Designing a nanobody against a DUF6883 domain-containing protein

Target, a DUF6883 domain-containing protein from Cyanophyceae: MCGESRKHGSEWESGVVKPPSTPNNGNQAEISLQKLVGYCLNQEHSSGKHKARVFASVLGITTNNAEVLRELIQKAAIEGEVIQQDITDFGQQFKVDWTVPNTAGIELRTIWEITLTNSNPRLISAFLKL

Starting nanobody, numbered sequentially along the chain: QVQLVQSGGGLVQAGGSLRLSCAASVRIGNDYVMGWYRQAPGKQRELVADILAYGLTFYADSGKGRFTISRDNAKNTVYLQMNRLKPEDTAVYYCHAANYEDGTNDAWGQGTQVTVSS

The two are predicted to dock like this:
Amino acid sequence: MCGESRKHGSEWESGVVKPPSTPNNGNQAEISLQKLVGYCLNQEHSSGKHKARVFASVLGITTNNAEVLRELIQKAAIEGEVIQQDITDFGQQFKVDWTVPNTAGIELRTIWEITLTNSNPRLISAFLKL
Amino acid sequence: QVQLVQSGGGLVQAGGSLRLSCAASVRIGNDYVMGWYRQAPGKQRELVADILAYGLTFYADSGKGRFTISRDNAKNTVYLQMNRLKPEDTAVYYCHAANYEDGTNDAWGQGTQVTVSS
Repeated sequence: MCGESRKHGSEWESGVVKPPSTPNNGNQAEISLQKLVGYCLNQEHSSGKHKARVFASVLGITTNNAEVLRELIQKAAIEGEVIQQDITDFGQQFKVDWTVPNTAGIELRTIWEITLTNSNPRLISAFLKL
Repeated sequence: QVQLVQSGGGLVQAGGSLRLSCAASVRIGNDYVMGWYRQAPGKQRELVADILAYGLTFYADSGKGRFTISRDNAKNTVYLQMNRLKPEDTAVYYCHAANYEDGTNDAWGQGTQVTVSS
């Protein structure tokens, strides 16, 4: 029970109590590839097209390499900071911000839901912050 | 409710230039995407160019290298500079604005005719 090992960043991934700023059950996040291809990366989607164009322009991510985005979103679900929560009688929606590695501080925002019957976060949306 | 008022346009000979302007009725923040679309007779409305915060821009292939979109936040205005115009650029041009994160509060300008003669 050495106190110094508890201060290491790896404690966030070991199942030790997370600070309130990271998502609960992030390692069980549900990230649909169909959602990524059909919405987040779909440059022809009526409401999502601008997000998709930003992913393509800034990170080179398109439907052709959607797994790259899925891996980034998975890391965001584990390491990202919860910046907003809306709690209802039927569950919770929350936003997570995460700095994309090897960039000049580009932030990925993801929006998640947790329901009364599913404690695993399910991805609603993902985009790069402007 | 955002209202977009367009100006510019008109008739120009091929090879010429035009600058389109679009002024917003209220302050447009950095969280908005602004852009230009066009619609030629018998065709669907298509994207020409978008501009986001901090000068991030996107151009459709048809105008890439000839068209420049810019944004003056102090004037609440977006511009489309069109150079080396071709008859194929003839269309009604529409300004558009929407919230980047969710597409809400979107608005369209009234449209302006651009006609490029041979």

All structures and outcomes here are computed predictions about the interface, not measurements.

1. Q: The binder's V33 in CDR1 rests against the target's H50, and its F58 in CDR2 against the target's R53. Do V33→L and F58→W weaken binding? A: Yes, predicted binding is weaker, and the starting design remains the incumbent. No reliable complex emerges. Both side chains grow, so either may crowd the target's helix.

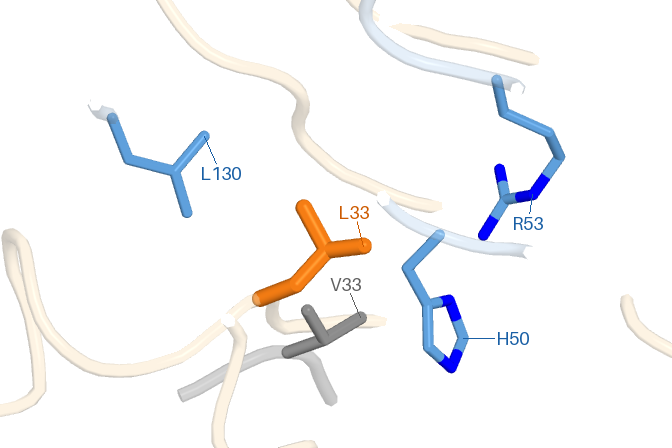
V33→L near the target's H50, R53 and L130, with the old side chain gray, the new one orange and target residues blue. Here and below, any dashes link polar atoms that lie close in one sampled model; the text follows the consensus of the predictions, so the two can differ.

2. Q: In CDR2, L56 touches the target's V54, and F58 the target's R53. What happens with L56→I and F58→Y? A: Predicted binding increases, and this becomes the incumbent. I56 reaches the target's S57 as well as V54, Y58 stays against R53, and the binder's L52 moves from the target's L130 to H50. Isoleucine's branching may fit the helix better while tyrosine preserves a ring beside arginine, but their contributions cannot be separated.

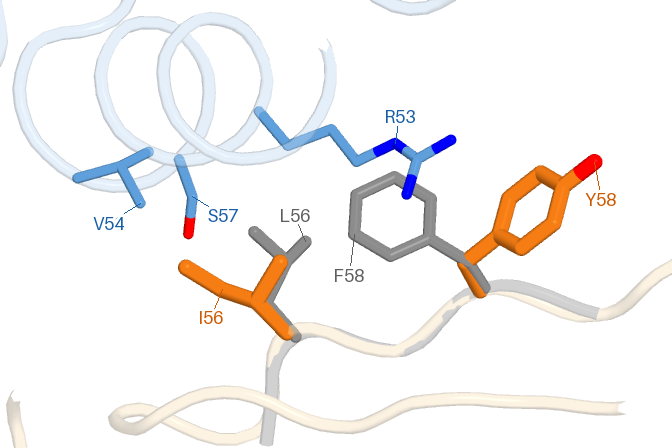
L56→I and F58→Y by the target's R53, V54 and S57, with the old binder laid onto the new pose.

3. Q: Neither I28 in CDR1 nor D102 in CDR3 consistently touches the target. Tell me plainly, do I28→L and D102→T help or harm? A: Neither, really, in the prediction, so the incumbent stays. The new residues also make no lasting contact, which probably explains the similar result.

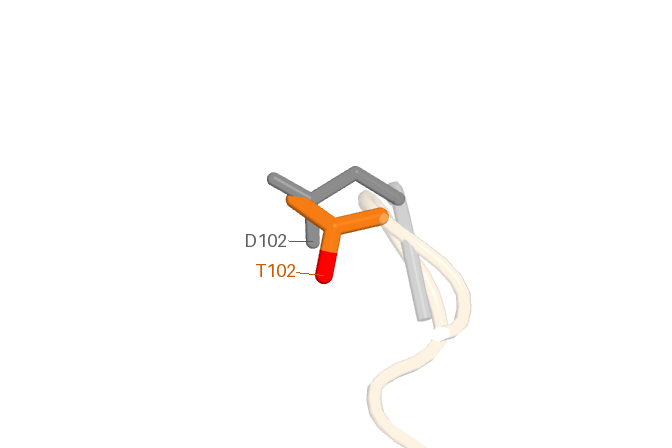
D102→T, with no target residue close enough to draw.

4. Q: I56 touches the target's V54 and S57. Y100 in CDR3 nestles among the target's H50, K51, V54 and L130 and hydrogen-bonds to its L128 backbone. Could I56→L and Y100→G tighten the hold? A: No, the predicted hold is far looser, and both are dropped. The binder cannot be placed reliably. Leucine at 56 worked in the starting design, so losing the tyrosine side chain is the likelier cause.

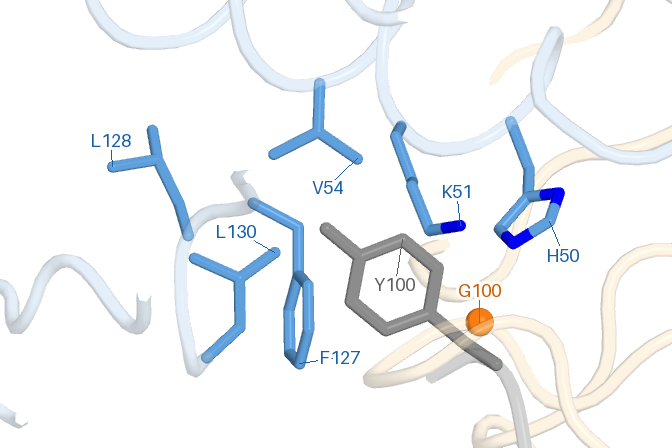
Y100→G among the target's H50, K51, V54, F127, L128 and L130.

5. Q: Y54 in CDR2 leans on the target's L130, and Y100 bonds to the target's L128. Is binding worse or better with Y54→G and Y100→F? A: Far worse, as modelled, with no dependable pose, so the incumbent stands. Glycine removes a ring and phenylalanine removes a hydrogen-bonding hydroxyl; either loss could matter.

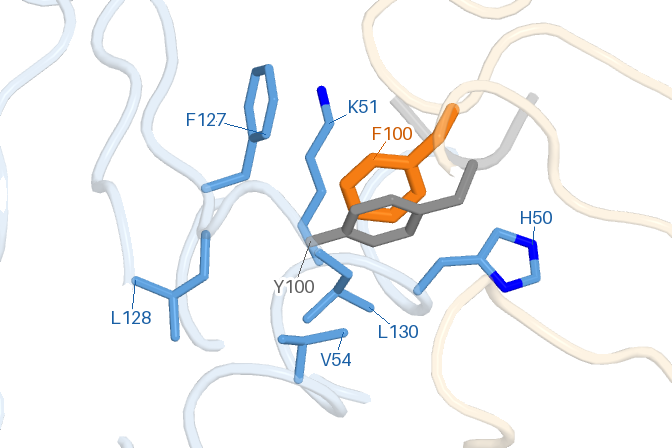
Y100→F among the target's H50, K51, V54, F127, L128 and L130.

6. Q: D31 in CDR1 has no regular target contact, whereas Y100 lies between the target's helix and its L128 and L130. Do D31→F and Y100→F make a weaker binder? A: Yes, far weaker by prediction, and neither is kept. The arrangement is again uncertain. Y100→F is shared with the previous step, casting suspicion on the missing hydroxyl.

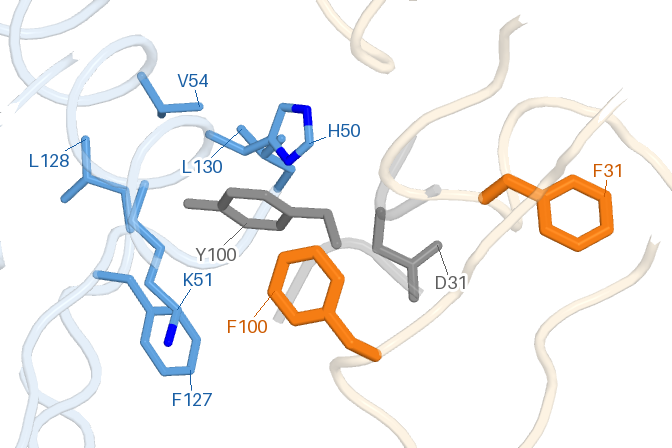
Y100→F and D31→F laid onto the earlier pose, with the target's H50, K51, V54, F127, L128 and L130.

7. Q: Y54 and Y100 both touch the target's L130, and Y100 also bonds to its L128. What happens with Y54→F and Y100→F? A: Predicted binding falls sharply, and the incumbent stays. No trustworthy complex forms, although only hydroxyls are removed. Y100→F is never tested alone, but its repeated showing suggests that a ring without the backbone hydrogen bond is insufficient.

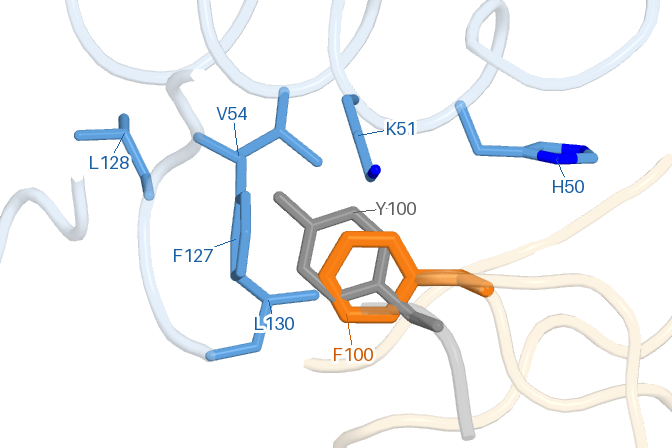
Y100→F beside the target's H50, K51, V54, F127, L128 and L130.

8. Q: In CDR2, L52 meets the target's H50 and Y58 lies along the target's R53. Do L52→Y and Y58→D help or harm? A: They harm predicted binding and are set aside. Y52 spans the target's H50, V54 and L130, and I56 trades the target's S57 for V58, but D58 only grazes R53 and S57. Despite its complementary charge, aspartate may be too short to replace a ring against arginine.

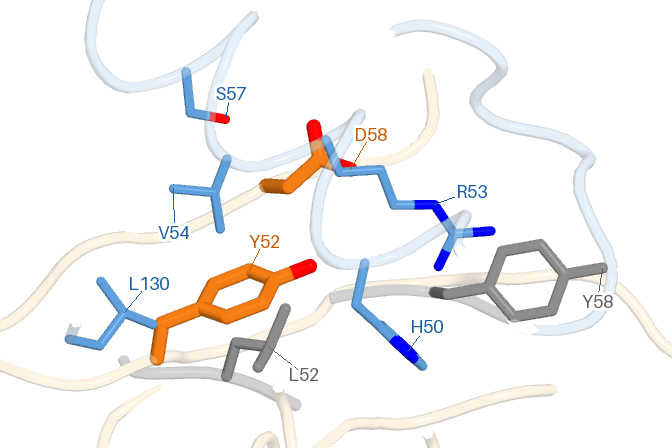
L52→Y and Y58→D with the target's H50, R53, V54, S57 and L130.

9. Q: L52 touches the target's H50, while Y100 contacts its H50, K51, V54, L128 and L130. Could L52→I and Y100→R give a tighter hold? A: No, the modelled hold is looser, and the incumbent remains. I52 touches the target's H50 and V54. R100 keeps those same neighbours and the L128 bond but loses K51 and L130, suggesting that arginine replaces tyrosine's hydrogen bonding better than its shape. The binder's D50 also loses its bond to the target's H50. New bonds from the binder's N30 and D31 to the target's L130 backbone, and an E101 salt bridge to the target's K95, apparently do not compensate.

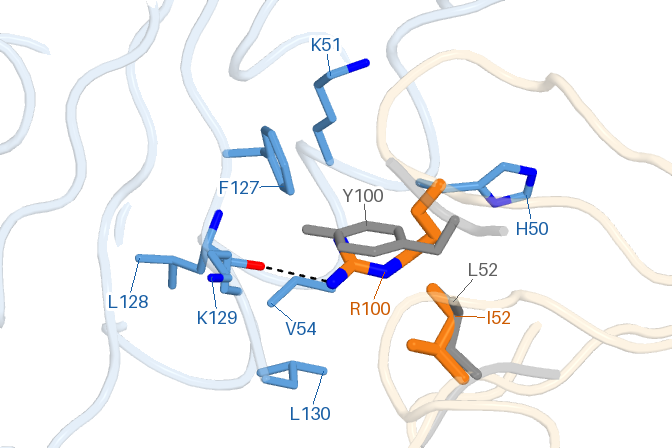
Y100→R and L52→I with the target's H50, K51, V54, F127, L128, K129 and L130.

10. Q: Y58 covers the target's R53, and Y100 reaches the target's L128 backbone. Is binding worse or better with Y58→H and Y100→T? A: The prediction is far worse, with no settled pose, and both are discarded. Threonine has a hydroxyl but probably lacks the reach, while histidine offers arginine a smaller ring.

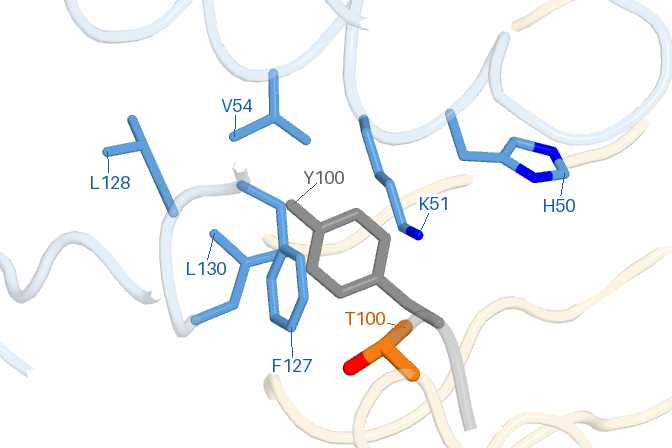
Y100→T laid onto the earlier pose, with the target's H50, K51, V54, F127, L128 and L130.

11. Q: With Y58 against the target's R53 and Y100 beside its H50 and K51, do Y58→I and Y100→R weaken binding? A: Yes, greatly, in the prediction, so the incumbent stands. The binder finds no convincing position. R100 allowed one in step 9, so losing the flat ring at 58 may add to the damage, though position 52 also differs.

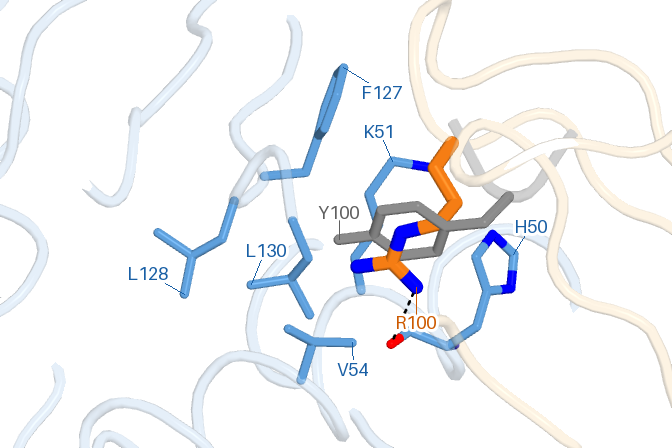
Y100→R among the target's H50, K51, V54, F127, L128 and L130.

12. Q: Y54 contacts the target's L130, and Y100 bridges from the target's helix to L128. What happens with Y54→W and Y100→N? A: Computed binding drops steeply, and neither is retained. No reliable pose explains why. Asparagine may be too short to span the gap, and tryptophan's bulk could also interfere.

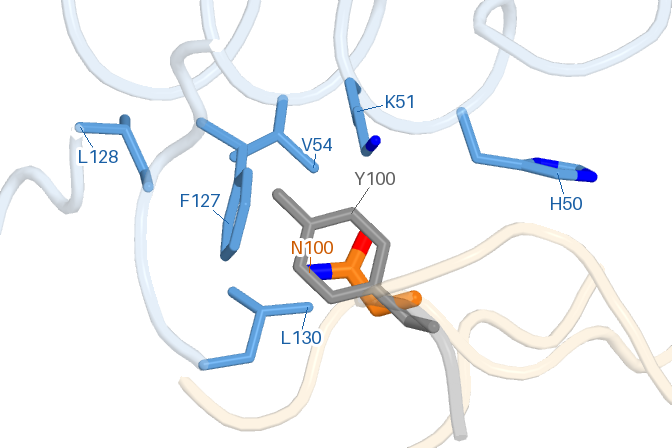
Y100→N among the target's H50, K51, V54, F127, L128 and L130.

13. Q: L52 touches the target's H50, and N105 in CDR3 has no persistent target contact. Do L52→Y and N105→D help or harm? A: They help predicted binding greatly, giving a new incumbent. Y52 spans the target's H50, V54 and L130, and the binder resettles. In the framework, Y37 hydrogen-bonds to the target's R53 and L47 presses against it, while I56 moves from the target's S57 to V58. The broad ring plausibly ties the helix to the target's tail, this time with Y58 intact, unlike step 8. D105 makes no stable contact, but a contribution from its charge cannot be excluded.

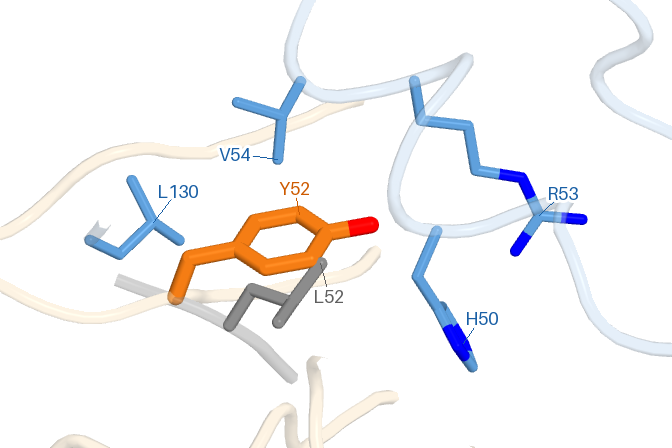
L52→Y with the target's H50, R53, V54 and L130.

14. Q: Y52 spans the target's H50, V54 and L130. Y58 now lies against the target's Q43, R53 and A56, hydrogen-bonding to Q43. Could Y52→L and Y58→D tighten the hold? A: No, the predicted hold is far looser, and the incumbent stays. L52 touches the target's H50 and R53, and D58 merely brushes R53. The binder repositions, losing its framework contacts with R53 and the I56 contact with the target's V58. Its N30 and A53 reach the target's L130, and I56 the target's V54, but these seem poor substitutes for the rings.

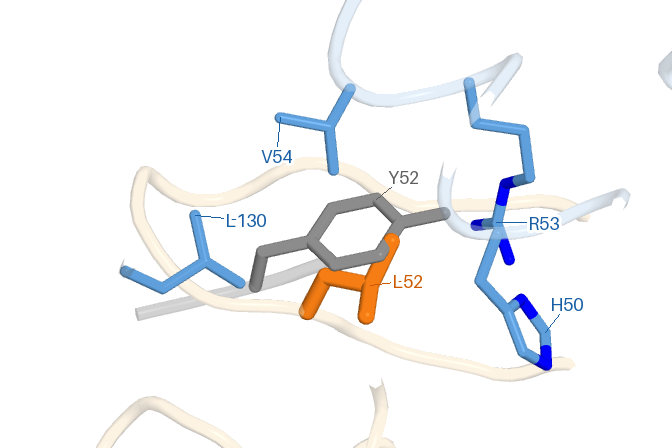
Y52→L with the target's H50, R53, V54 and L130.

15. Q: Y52 contacts the target's H50, V54 and L130, and the backbone of T57 in CDR2 hydrogen-bonds to the target's S57. Is binding worse or better with Y52→L and T57→E? A: Far worse, as computed, so both are dropped. L52 retains only the target's H50, and E57 has no lasting contact. The binder moves, I56 returns to the target's V54 and S57, and the framework again releases R53. That shared loss, with D105 still present, suggests Y52 supports the incumbent's orientation.

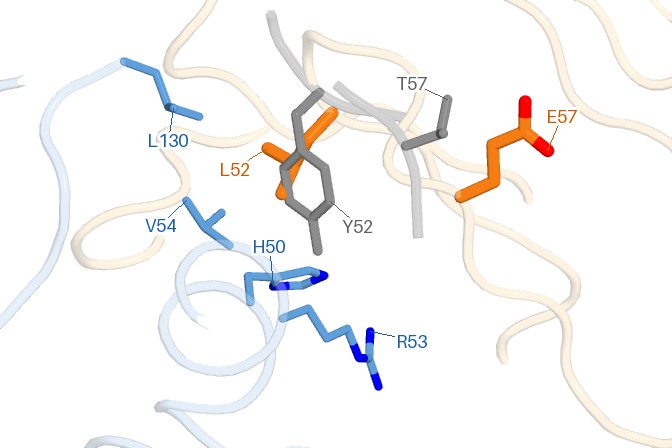
Y52→L and T57→E with the target's H50, R53, V54 and L130.

16. Q: Y52 sits among the target's H50, V54 and L130, and I56 against the target's V58. Do Y52→W and I56→Y make a weaker binder? A: Yes, far weaker in the model, and the incumbent holds. No credible complex appears. Enlarging neighbouring side chains together may overfill the space along the helix.

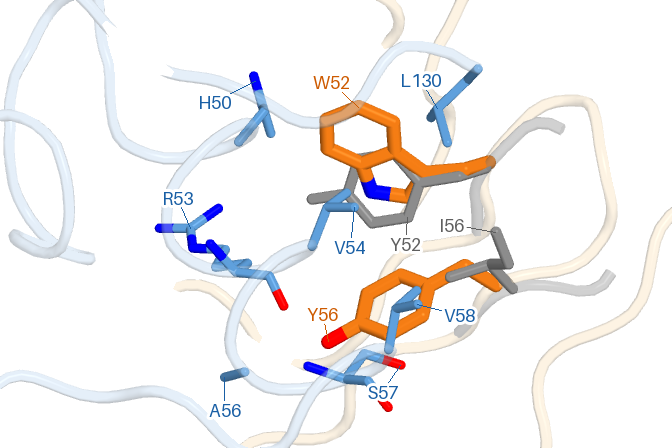
Y52→W and I56→Y laid onto the earlier pose, with the target's H50, R53, V54, A56, S57, V58 and L130.

17. Q: Y52 and Y100 both touch the target's H50, V54 and L130. What happens with Y52→Q and Y100→K? A: Predicted binding decreases sharply, with no dependable pose, and neither is kept. Flexible polar chains probably cover this patch less well than rings, and lysine adds positive charge near the target's K51.

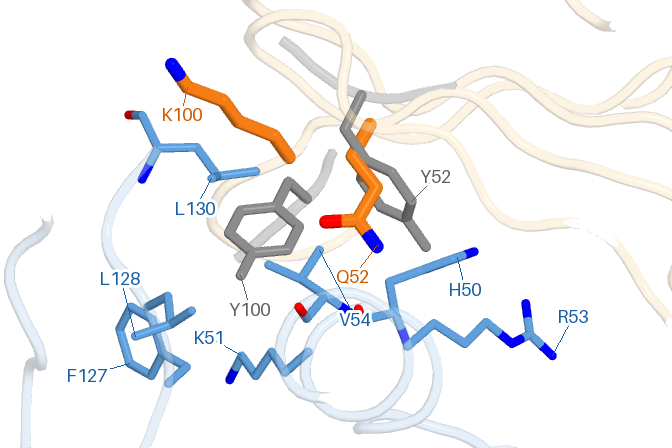
Y100→K and Y52→Q laid onto the earlier pose, with the target's H50, K51, R53, V54, F127, L128 and L130.

The best design comes from step 13 and carries L52→Y, L56→I, F58→Y and N105→D. It is predicted to bind far better than the start, with moderate confidence in its interface.

Final sequence: QVQLVQSGGGLVQAGGSLRLSCAASVRIGNDYVMGWYRQAPGKQRELVADIYAYGITYYADSGKGRFTISRDNAKNTVYLQMNRLKPEDTAVYYCHAANYEDGTDDAWGQGTQVTVSS

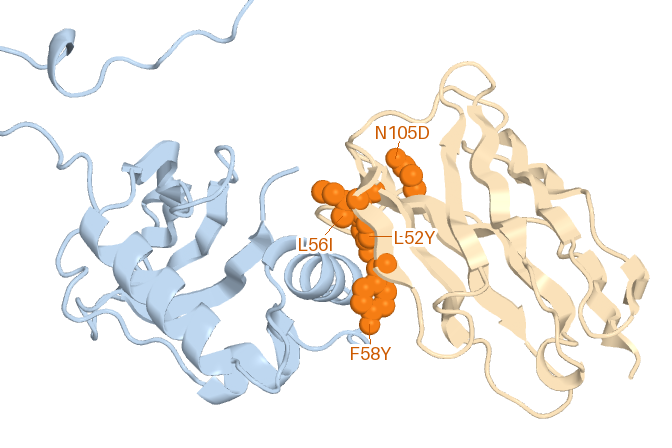
The final complex, with the target pale blue, the binder pale orange and side chains that differ from the start as orange spheres.

The predictions favor tyrosines at binder positions 52 and 100, covering the target's H50, V54 and L130, with Y100 also bonding to the target's L128 backbone. They favor another tyrosine at 58, against the target's R53 and bonded to its Q43, and a medium-sized aliphatic residue at 56, beside the target's V58. The binder's D50 forms a salt bridge with R53, which Y37 and L47 also engage. The binder's V33, Y54, T57 and E101 complete the interface, meeting the target's H50, L130, S57, and K51 and F127, respectively.

The predictions disfavor every replacement tried for Y100, even phenylalanine, as well as aspartate at 58 and the paired enlargements at 33 and 58 or at 52 and 56. Because substitutions always come in pairs, these preferences for individual positions remain inferences.